Mutations in an antibody Fv directed at leucyl/phenylalanyl-tRNA--protein transferase

The binder covers a surface of the Deinococcus radiodurans leucyl/phenylalanyl-tRNA--protein transferase (aat) where strands bearing hydrophobic and charged side chains meet helices and polar loops. All structures and binding effects described here are computed, and none has been measured.

Target sequence: MLAHMPAARTFLQHPDPLTREIAEGYAGGSFLMDNGDGLRWYGVPGRALVPLTEDAGLHVARRMRRELKHFRPSVDLAFDEVIAGCRGHLPGSPERDGEWISDELVEIYQHLHTTGLAHSFEVWQGDELAGGVLGLALGGAFIAESKFHRLTNGSKAALIHLAEHLDRQGFALLDAQIQNPHLATLGVYEVTDKEYRRLLRRALALDVEL

Starting Fv: VH: QVQLQESGPGLVKPSQTLSLTCSFSGFSLSTEGVGVGWIRQPSGKGLEWLAYIYWDDDKSYNPSLKSRLTISKDTSKNQVSLKITSVTAADTAVYFCARDLEYDFRGWYEFDYWGQGTLVTVSS VL: DIQMTQSTSSLSASVGDRVTITCRASQGISNYLSWYQQKPGKAVKLLIYKASKLQSGVPSRFSGSGSGTDYTLTISSLQQEDFATYFCQQYYKYPWTFGQGTKLEIK

Computed backbone of the complex, before any changes:
């Protein structure tokens, strides 16, 4: 209908009811989890954001910068494998429970992939899937849902390559939801829920693609 | 099979530097997502985390103690060390090391394996 | 910093009793809470993570519940080996912090 429409409005007005519902929840600053009592919408008082560049605060040690050259990034080449990795189900990966990604949430992610909201970001060494990030792209915001590795530094490389890719594509926001001590060493910082929603609204107005 | 063991000096005089070592087996700090942290417990009191070190040599310190703490690792020896400078009686505690695993943004264990602890007494 | 409060410092109970230990956070922690068991001279044991998930090897008589700021560890039928001190810990917001502990004693 409209010749120019931000990518976020594509999903907020999507003909598929599930895609609209999920997009609205994330656009409102919530995220989905299954903490053992079914799928629920969650919010946090402090939202963790990944700086997209070293100038913005992303810390990439010199050794890690050299290691990144051995990881080739891609988008949407191995979506099902990335989900399996994030659940600890991928052969060759360290076992993990994938505690919050239930079977029902997997079906939701697979559906959202067919409608273009959910994506995988991969890193490779040769033909080996070394790691990846599962997330949602909503306007100029990327909500990083989960990550995994198969090869050492694969998940860290995937996150750093993703940040740089998003910067090149004109994204404004890389959302990691919940801070932890390791993410803090990479320059990940918290903002209040109020500030997060303000930043998110600005990011959702951008017309960019992953 | 995962095991951690603390060792330390037992007795330290005020104003000196306390040095602790965590020796572990059944895992490696070369494995992505793996970290080792230090936690202490003063007599009759709660637990206080001190510092972490991760496989990529990234370090985190409790902000209230950061100026006095140094954490380091020797991956080939499966050891993590903690130094606390300028100790006082308030640093008298049982010191534990423990493993931390970081899987993703929402789904990792907190300290899934701990050592038995080592008592350090700061006394003149 | 998020403060974790275990308002009860000790409890007395008998073998076979149902025991409930509570923990309160100074702000919401979205179920990012662990429960630990501490016995003198023994390594601390992780019992429950993510508020309600049972760690491998932990008996099914242990369970966790709660949300927001209020969390509970329940032992459904107390055994002799369960007399220990129990700590909660939040891992939602850096720095991670612990409750003061609740000592469970034989009545």
């Amino acid at each position: 209908m409209l010749a120019h429409m931000p990518a976020a409005r594509t999903f907020l007005q999507h003909p598929d009811p599930l895609t609209r519902e999920i997009a609205e929840g994330y656009a409102g600053g919530s995220f989905l989890m299954d903490n053992g009592d079914g799928l629920r919408w969650y919010g946090v008082p402090g939202r963790a954001l990944v700086p997209l560049t070293e100038d913005a605060g992303l810390h990439v040690a010199r050794r890690m910068r050299r290691e990144l050259k051995h990881f080739r990034p891609s988008v949407d080449l191995a979506f099902d494998e990335v989900i399996a990795g994030c659940r600890g189900h991928l052969p060759g990966s360290p076992e993990r429970d994938g505690e919050w990604i239930s079977d029902e949430l997997v079906e939701i992610y697979q559906h959202l992939h067919t409608t273009g909201l959910a994506h995988s970001f991969e890193v490779w060494q040769g033909d080996e899937l070394a790691g990846g990030v599962l997330g949602l792209a909503l306007g100029g915001a990327f909500i990083a849902e989960s990550k995994f590795h198969r090869l050492t530094n694969g998940s860290k490389a995937a996150l750093i390559h993703l940040a740089e890719h998003l910067d090149r594509q004109g994204f404004a926001l890389l959302d990691a939801q919940i801070q932890n001590p390791h993410l803090a060493t990479l320059g990940v910082y918290e903002v209040t829920d109020k500030e997060y929603r303000r930043l998110l609204r600005r990011a959702l107005a951008l017309d960019v693609e992953l | 099979q995962v095991q951690l063991q603390e060792s330390g000096p037992g007795l330290v005089k005020p104003s000196q530097t306390l040095s602790l070592t965590c020796s572990f087996s059944g895992f490696s700090l070369s494995t992505e997502g793996v970290g080792v942290g230090w936690i202490r417990q003063p007599s009759g009191k709660g637990l206080e985390w001190l510092a972490y070190i991760y496989w990529d040599d990234d370090k985190s310190y409790n902000p209230s103690l950061k100026s006095r703490l140094t954490i380091s690792k020797d991956t080939s020896k499966n050891q993590v060390s903690l130094k606390i400078t300028s100790v006082t009686a308030a640093d008298t505690a049982v010191y534990f090391c423990a493993r931390d695993l970081e899987y993703d943004f929402r789904g990792w264990y907190e300290f899934d394996y701990w050592g038995q602890g080592t008592l350090v007494t700061v006394s003149s | 910093d998020i403060q974790m409060t275990q308002s009860t410092s000790s409890l007395s109970a008998s073998v076979g009793d149902r025991v409930t230990i509570t923990c309160r956070a100074s702000q919401g922690i979205s179920n990012y809470l662990s429960w630990y068991q501490q016995k003198p001279g023994k390594a601390v044991k992780l019992l429950i993570y993510k508020a309600s998930k049972l760690q491998s090897g932990v008996p099914s008589r242990f369970s966790g519940s709660g949300s927001g700021t209020d969390y509970t560890l329940t032992i459904s039928s107390l055994q002799q080996e369960d007399f220990a001190t129990y700590f909660c810990q939040q891992y939602y917001k850096y720095p991670w912090t612990f409750g003061q502990g609740t000592k469970l004693e034989i009545k």

Binder residues are marked HC (heavy chain) or LC (light chain), and unmarked residues belong to the target. Numbering is sequential along each chain and follows no antibody scheme.

At the start, CDR-H3 lays HC F105 and HC R106 against the strands. CDR-H1 meets N153 to K156, CDR-H2 spans K156 and the helix from P181 to T185, and the light chain reaches N35, P45, P181 and E190. Each mutant is compared with its parent, the best design up to that point.

(1) Model output for LC W96R: greatly improved binding to the target. In CDR-L3, the tryptophan rests against N180 and P181, whereas the arginine keeps only P181. Elsewhere, LC K53 and LC Y92 gain hydrogen bonds to the target backbone, while HC D104 loses its salt bridge to target R96. The local contacts do not explain so large a gain, which may reflect a resettling of the light chain. This mutant becomes the parent.

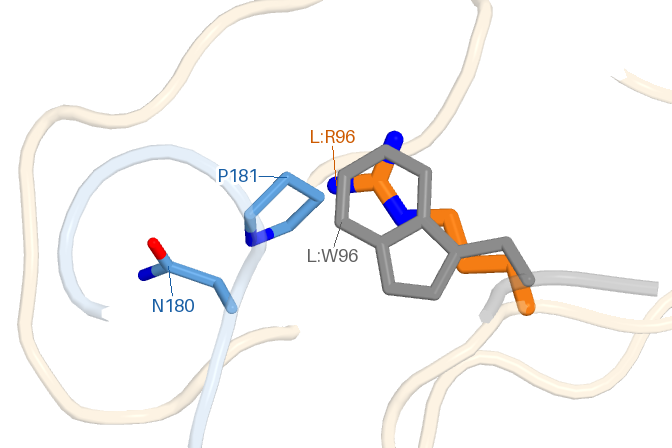
LC W96R beside target N180 and P181, with the old side chain gray, the new one orange and target residues blue. Dashes in these pictures mark polar contacts in a single prediction; the text follows the consensus of the predictions, so the two can differ.

(2) Once HC Y109P, HC E110Y and LC R96W are introduced, the binder is predicted to bind far more loosely. In CDR-H3, proline gives up the packing of HC Y109 against target P94 and R96. HC Y110 reaches N180, where the glutamate had no lasting contact, and LC W96 stays on P181. Removing an aromatic contact and undoing the previous gain could both contribute. The parent is kept.

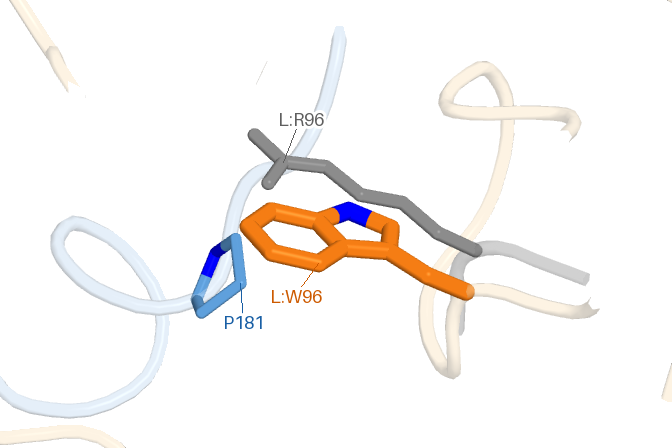
LC R96W beside target P181.

(3) The combination of HC S60R, HC Y109P and LC R96W hurts predicted binding. HC S60 in CDR-H2 only grazes P181, while the longer arginine lies along P181, A184 and T185. Proline again forfeits target P94 and R96, and LC W96 touches N180 and P181. Any benefit from the added helix contact appears too small to offset the other mutations, and none is retained.

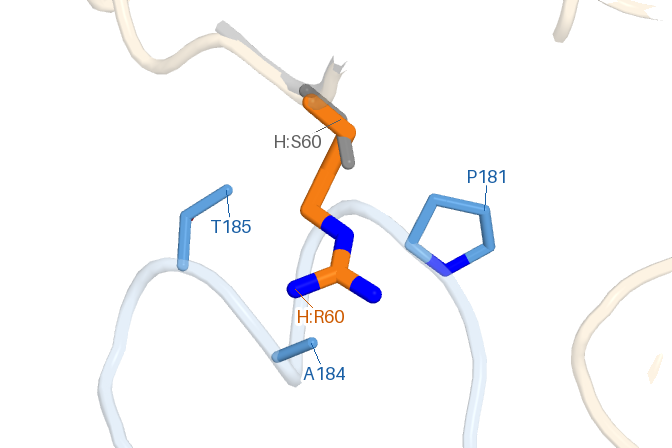
HC S60R with target P181, A184 and T185.

(4) Model output for HC E110K with LC R96W: impaired binding. The lysine brushes D97 without forming a salt bridge, LC W96 keeps P181, and HC E102 loses its contacts with N180 and H182. Mutants 2 to 4 all restore LC W96, making it a likely shared liability in light of mutant 1. The parent stands.

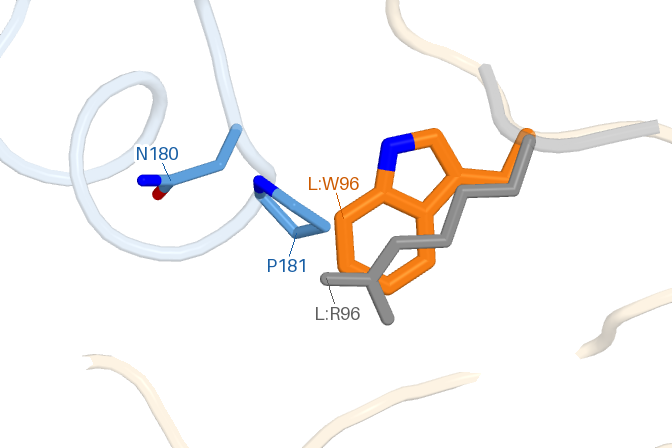
LC R96W with target N180 and P181.

(5) With HC D58E, LC K50R and LC Y94W in place, the binder is expected to bind more tightly. In CDR-H2, HC E58 keeps the K156 salt bridge and exchanges a hydrogen bond to T185 for one to H59, plausibly through its longer reach. LC R50 in CDR-L2 bonds to N35 as the lysine does. LC W94 in CDR-L3 preserves packing against Q179 and P181, and its backbone adds a hydrogen bond to E190. The gain cannot be assigned to one mutation, and all three pass into the parent.

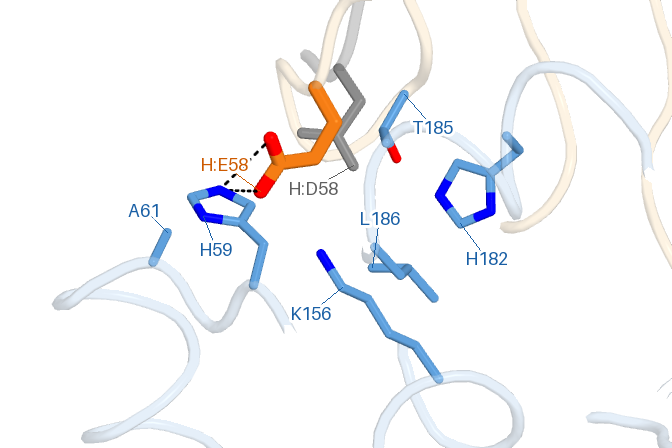
HC D58E among target H59, K156, H182 and T185.

(6) Together, HC E58W, HC Y103L and LC Y91N severely hurt modelled binding. HC W58 lies against P181 and H182 but cannot replace the acid's salt bridge to K156, and the H59 bond also goes. In CDR-H3, HC L103 touches D97 in place of the tyrosine's partners, target R96, K147 and H149. LC N91 loses a marginal contact with I178. The whole Fv shifts, so the lost charge pair is only one possible cause. The mutant is discarded.

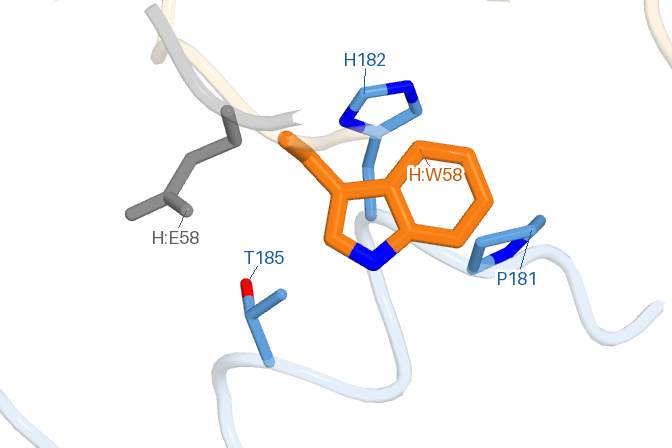
HC E58W near target P181, H182 and T185, with the old binder laid onto the new pose.

(7) Model output for HC D56E with LC R96Y: essentially unaltered binding. HC E56 in CDR-H2 retains the K156 salt bridge and H182 hydrogen bond, adding packing against K156 and a bond from its backbone to R63. LC Y96 covers N180 and P181, as the arginine does in this parent, and bonds to the Q179 backbone. Losses elsewhere, including HC W55 against K156, may cancel these additions. The parent is unchanged.

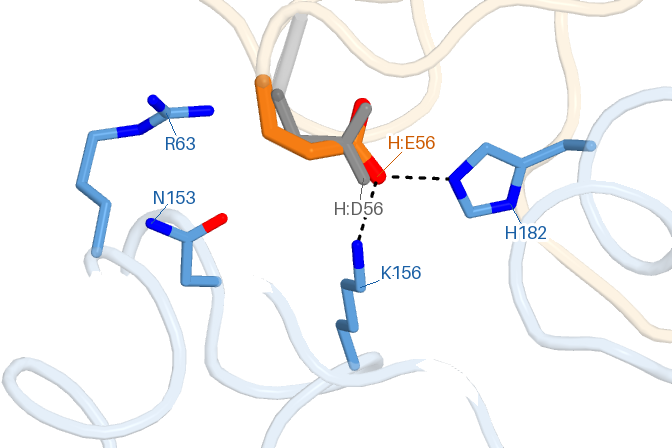
HC D56E with target R63, N153, K156 and H182.

(8) Carrying HC W108Y, the binder is predicted to bind much as before. This CDR-H3 tryptophan sits against D97 and W100. Tyrosine keeps both, adds G98 and hydrogen bonds to the backbone of E99 and W100. The extra bonds bring no clear advantage, suggesting that this target loop accepts either aromatic ring. The mutation is not taken up.

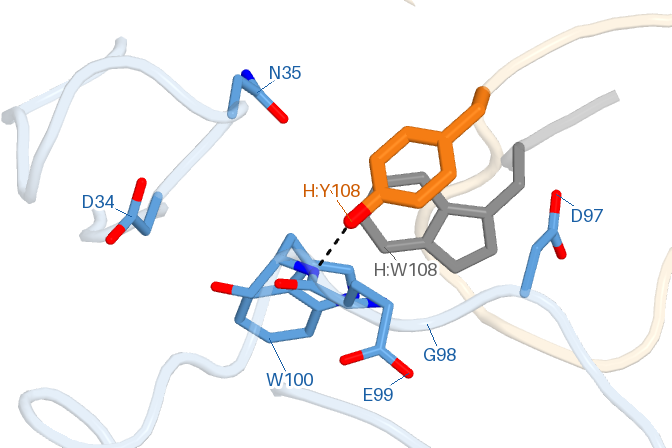
HC W108Y against target D97, G98, E99 and W100.

(9) Pairing HC W108Y with LC R50K slightly helps computed binding. The tyrosine contacts D97 and E99, compared with D97 and W100 for tryptophan, and the restored lysine maintains the hydrogen bond to N35. Comparison with mutant 8 hints at a small preference for lysine in this setting, though the contacts offer no reason. Both mutations enter the parent.

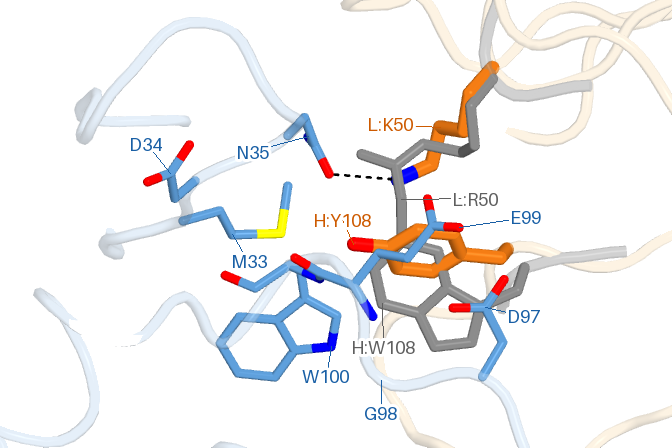
HC W108Y and LC R50K near target N35, D97, E99 and W100.

(10) Model output for HC E32N with LC S30W: greatly impaired binding. HC E32 in CDR-H1 hydrogen bonds to the backbone from N153 through K156, at the start of a helix, where free amide groups and the helix dipole typically favor a carboxylate. The shorter, neutral asparagine keeps only the N153 bond of this set and adds one to H149. LC W30 in CDR-L1 retains Y42 and gains G43. Loss of the helix cap is the likelier cause, although it is not tested alone. Neither mutation is kept.

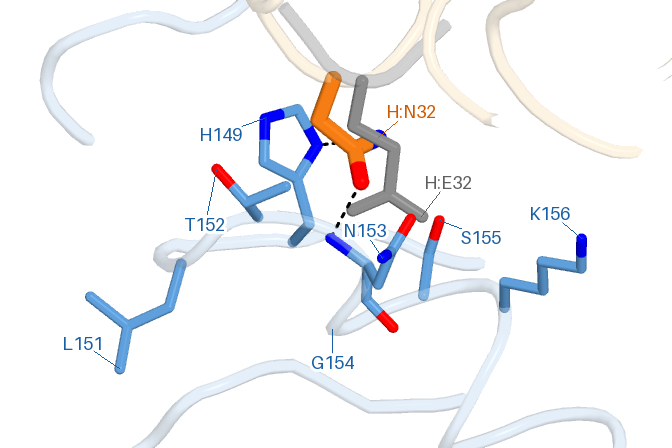
HC E32N beside target H149 and the stretch from L151 to K156.

(11) Once HC D56E and HC Y108W are made, the binder is expected to bind slightly more tightly. The glutamate holds K156 and H182 just as the aspartate does, while the tryptophan adds G98 to the contacts with D97 and E99. Neither position gives a clear gain in mutants 7 and 8, so the small benefit may depend on context. This mutant is the new parent.

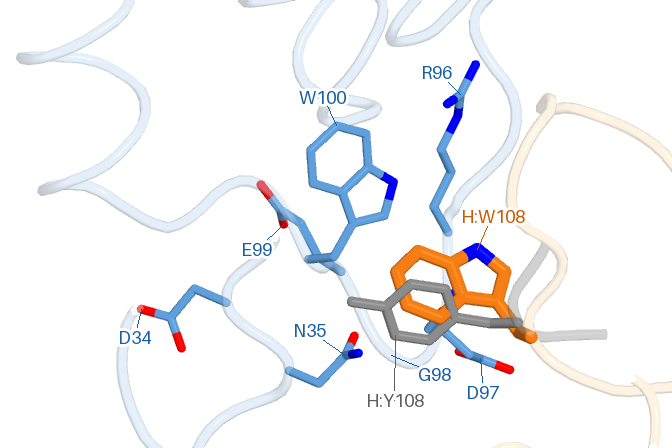
HC Y108W against the target loop from R96 to W100.

(12) The set of HC E56T, LC Y49S and LC K53T badly hurts predicted binding. Short and uncharged, HC T56 loses the K156 salt bridge and H182 hydrogen bond. Framework residue LC S49 turns a glancing contact with D97 into a hydrogen bond, and LC T53 in CDR-L2 skims D97 and G98 instead of N35. The Fv moves, and HC Y52 and HC Y54 leave P181. As in mutant 6, removing an acid from K156 is a plausible contributor. The parent remains.

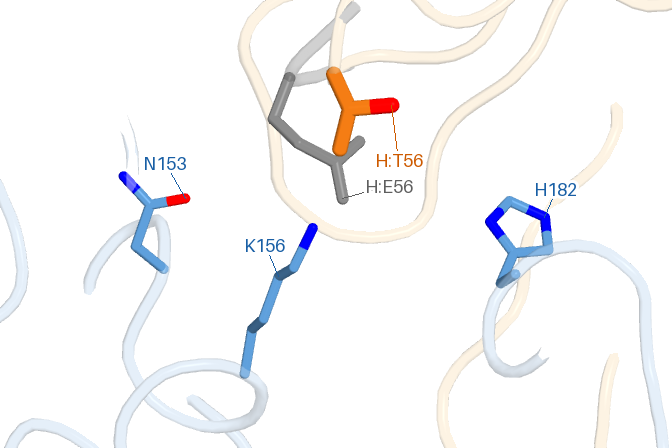
HC E56T with target N153, K156 and H182.

(13) Model output for HC R106V: impaired binding. This CDR-H3 arginine packs among F31, M33, W100 and I178 while forming a salt bridge to E145 and hydrogen bonds to Q177 and the L32 backbone. Valine preserves much of the packing but none of the polar bonds, and HC D104 also loses target R96 and W100. The site thus appears to need more than hydrophobic contact, and the arginine stays.

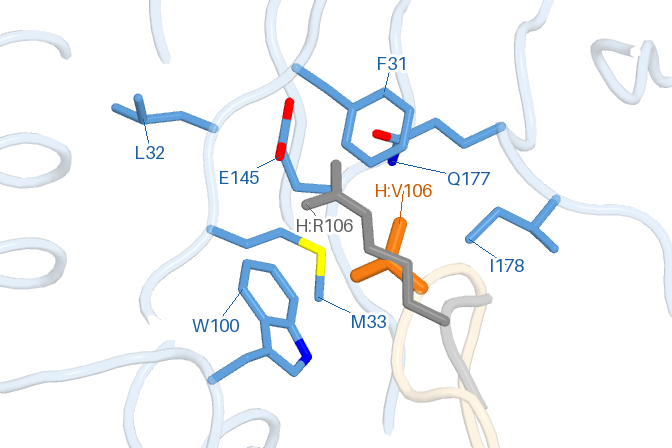
HC R106V among target F31, L32, M33, W100, E145, Q177 and I178.

(14) With HC Y109P and LC R96Y, the binder is modelled to bind about as before. Proline removes a hydrogen bond to D97, while LC Y96 replaces the arginine's faint contacts with packing against N180 and P181 and a bond to the Q179 backbone. The effects may be small or may cancel. Either way, proline can be tolerated here, which cautions against blaming it alone for mutants 2 and 3. The parent is retained.

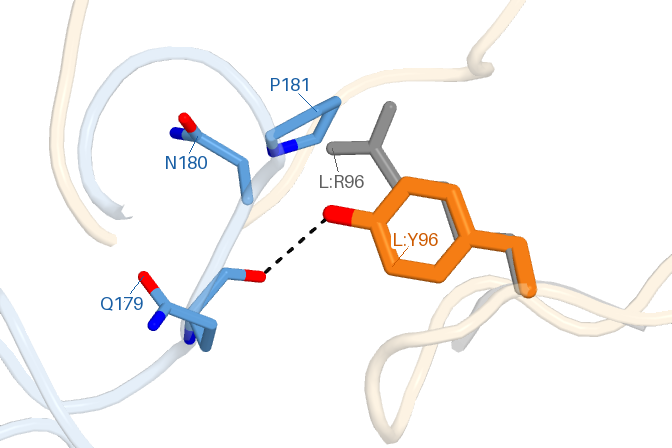
LC R96Y with target Q179, N180 and P181.

The best design overall is mutant 11, which is predicted to bind far better than the starting Fv and has a confidently modelled interface. Its net mutations are HC D56E, HC D58E, LC Y94W and LC W96R.

Final Fv: VH: QVQLQESGPGLVKPSQTLSLTCSFSGFSLSTEGVGVGWIRQPSGKGLEWLAYIYWEDEKSYNPSLKSRLTISKDTSKNQVSLKITSVTAADTAVYFCARDLEYDFRGWYEFDYWGQGTLVTVSS VL: DIQMTQSTSSLSASVGDRVTITCRASQGISNYLSWYQQKPGKAVKLLIYKASKLQSGVPSRFSGSGSGTDYTLTISSLQQEDFATYFCQQYYKWPRTFGQGTKLEIK

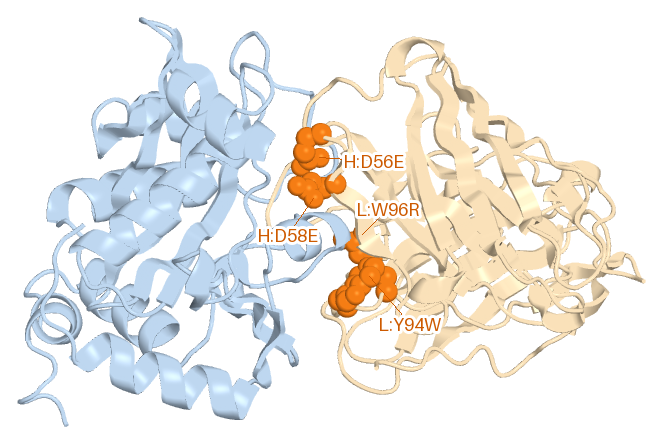
The final complex, with the target pale blue, the binder pale orange and side chains that differ from the start as orange spheres.

The predictions favor a binder that matches this target's charged and polar groups: glutamate at HC 32 for the helix start near G154, acids at HC 56 and HC 58 for K156, and arginine at HC 106 for E145 and its hydrophobic surroundings. Glutamate features at both CDR-H2 positions in the best design, although its advantage over aspartate is never isolated. HC F105, lying among A144, L159, A176 and L183, and its neighbor HC D104 also sit centrally in the interface, but neither is varied.

Aromatic side chains suit HC 108 and LC 94, where both tryptophan and tyrosine are accommodated. At LC 96, arginine is strongly preferred to tryptophan, and tyrosine performs comparably to arginine in paired mutants, so a positive charge does not seem essential. The models argue against tryptophan at LC 96, valine at HC 106 and combinations that neutralize HC 32, HC 56 or HC 58, even when they add contacts elsewhere.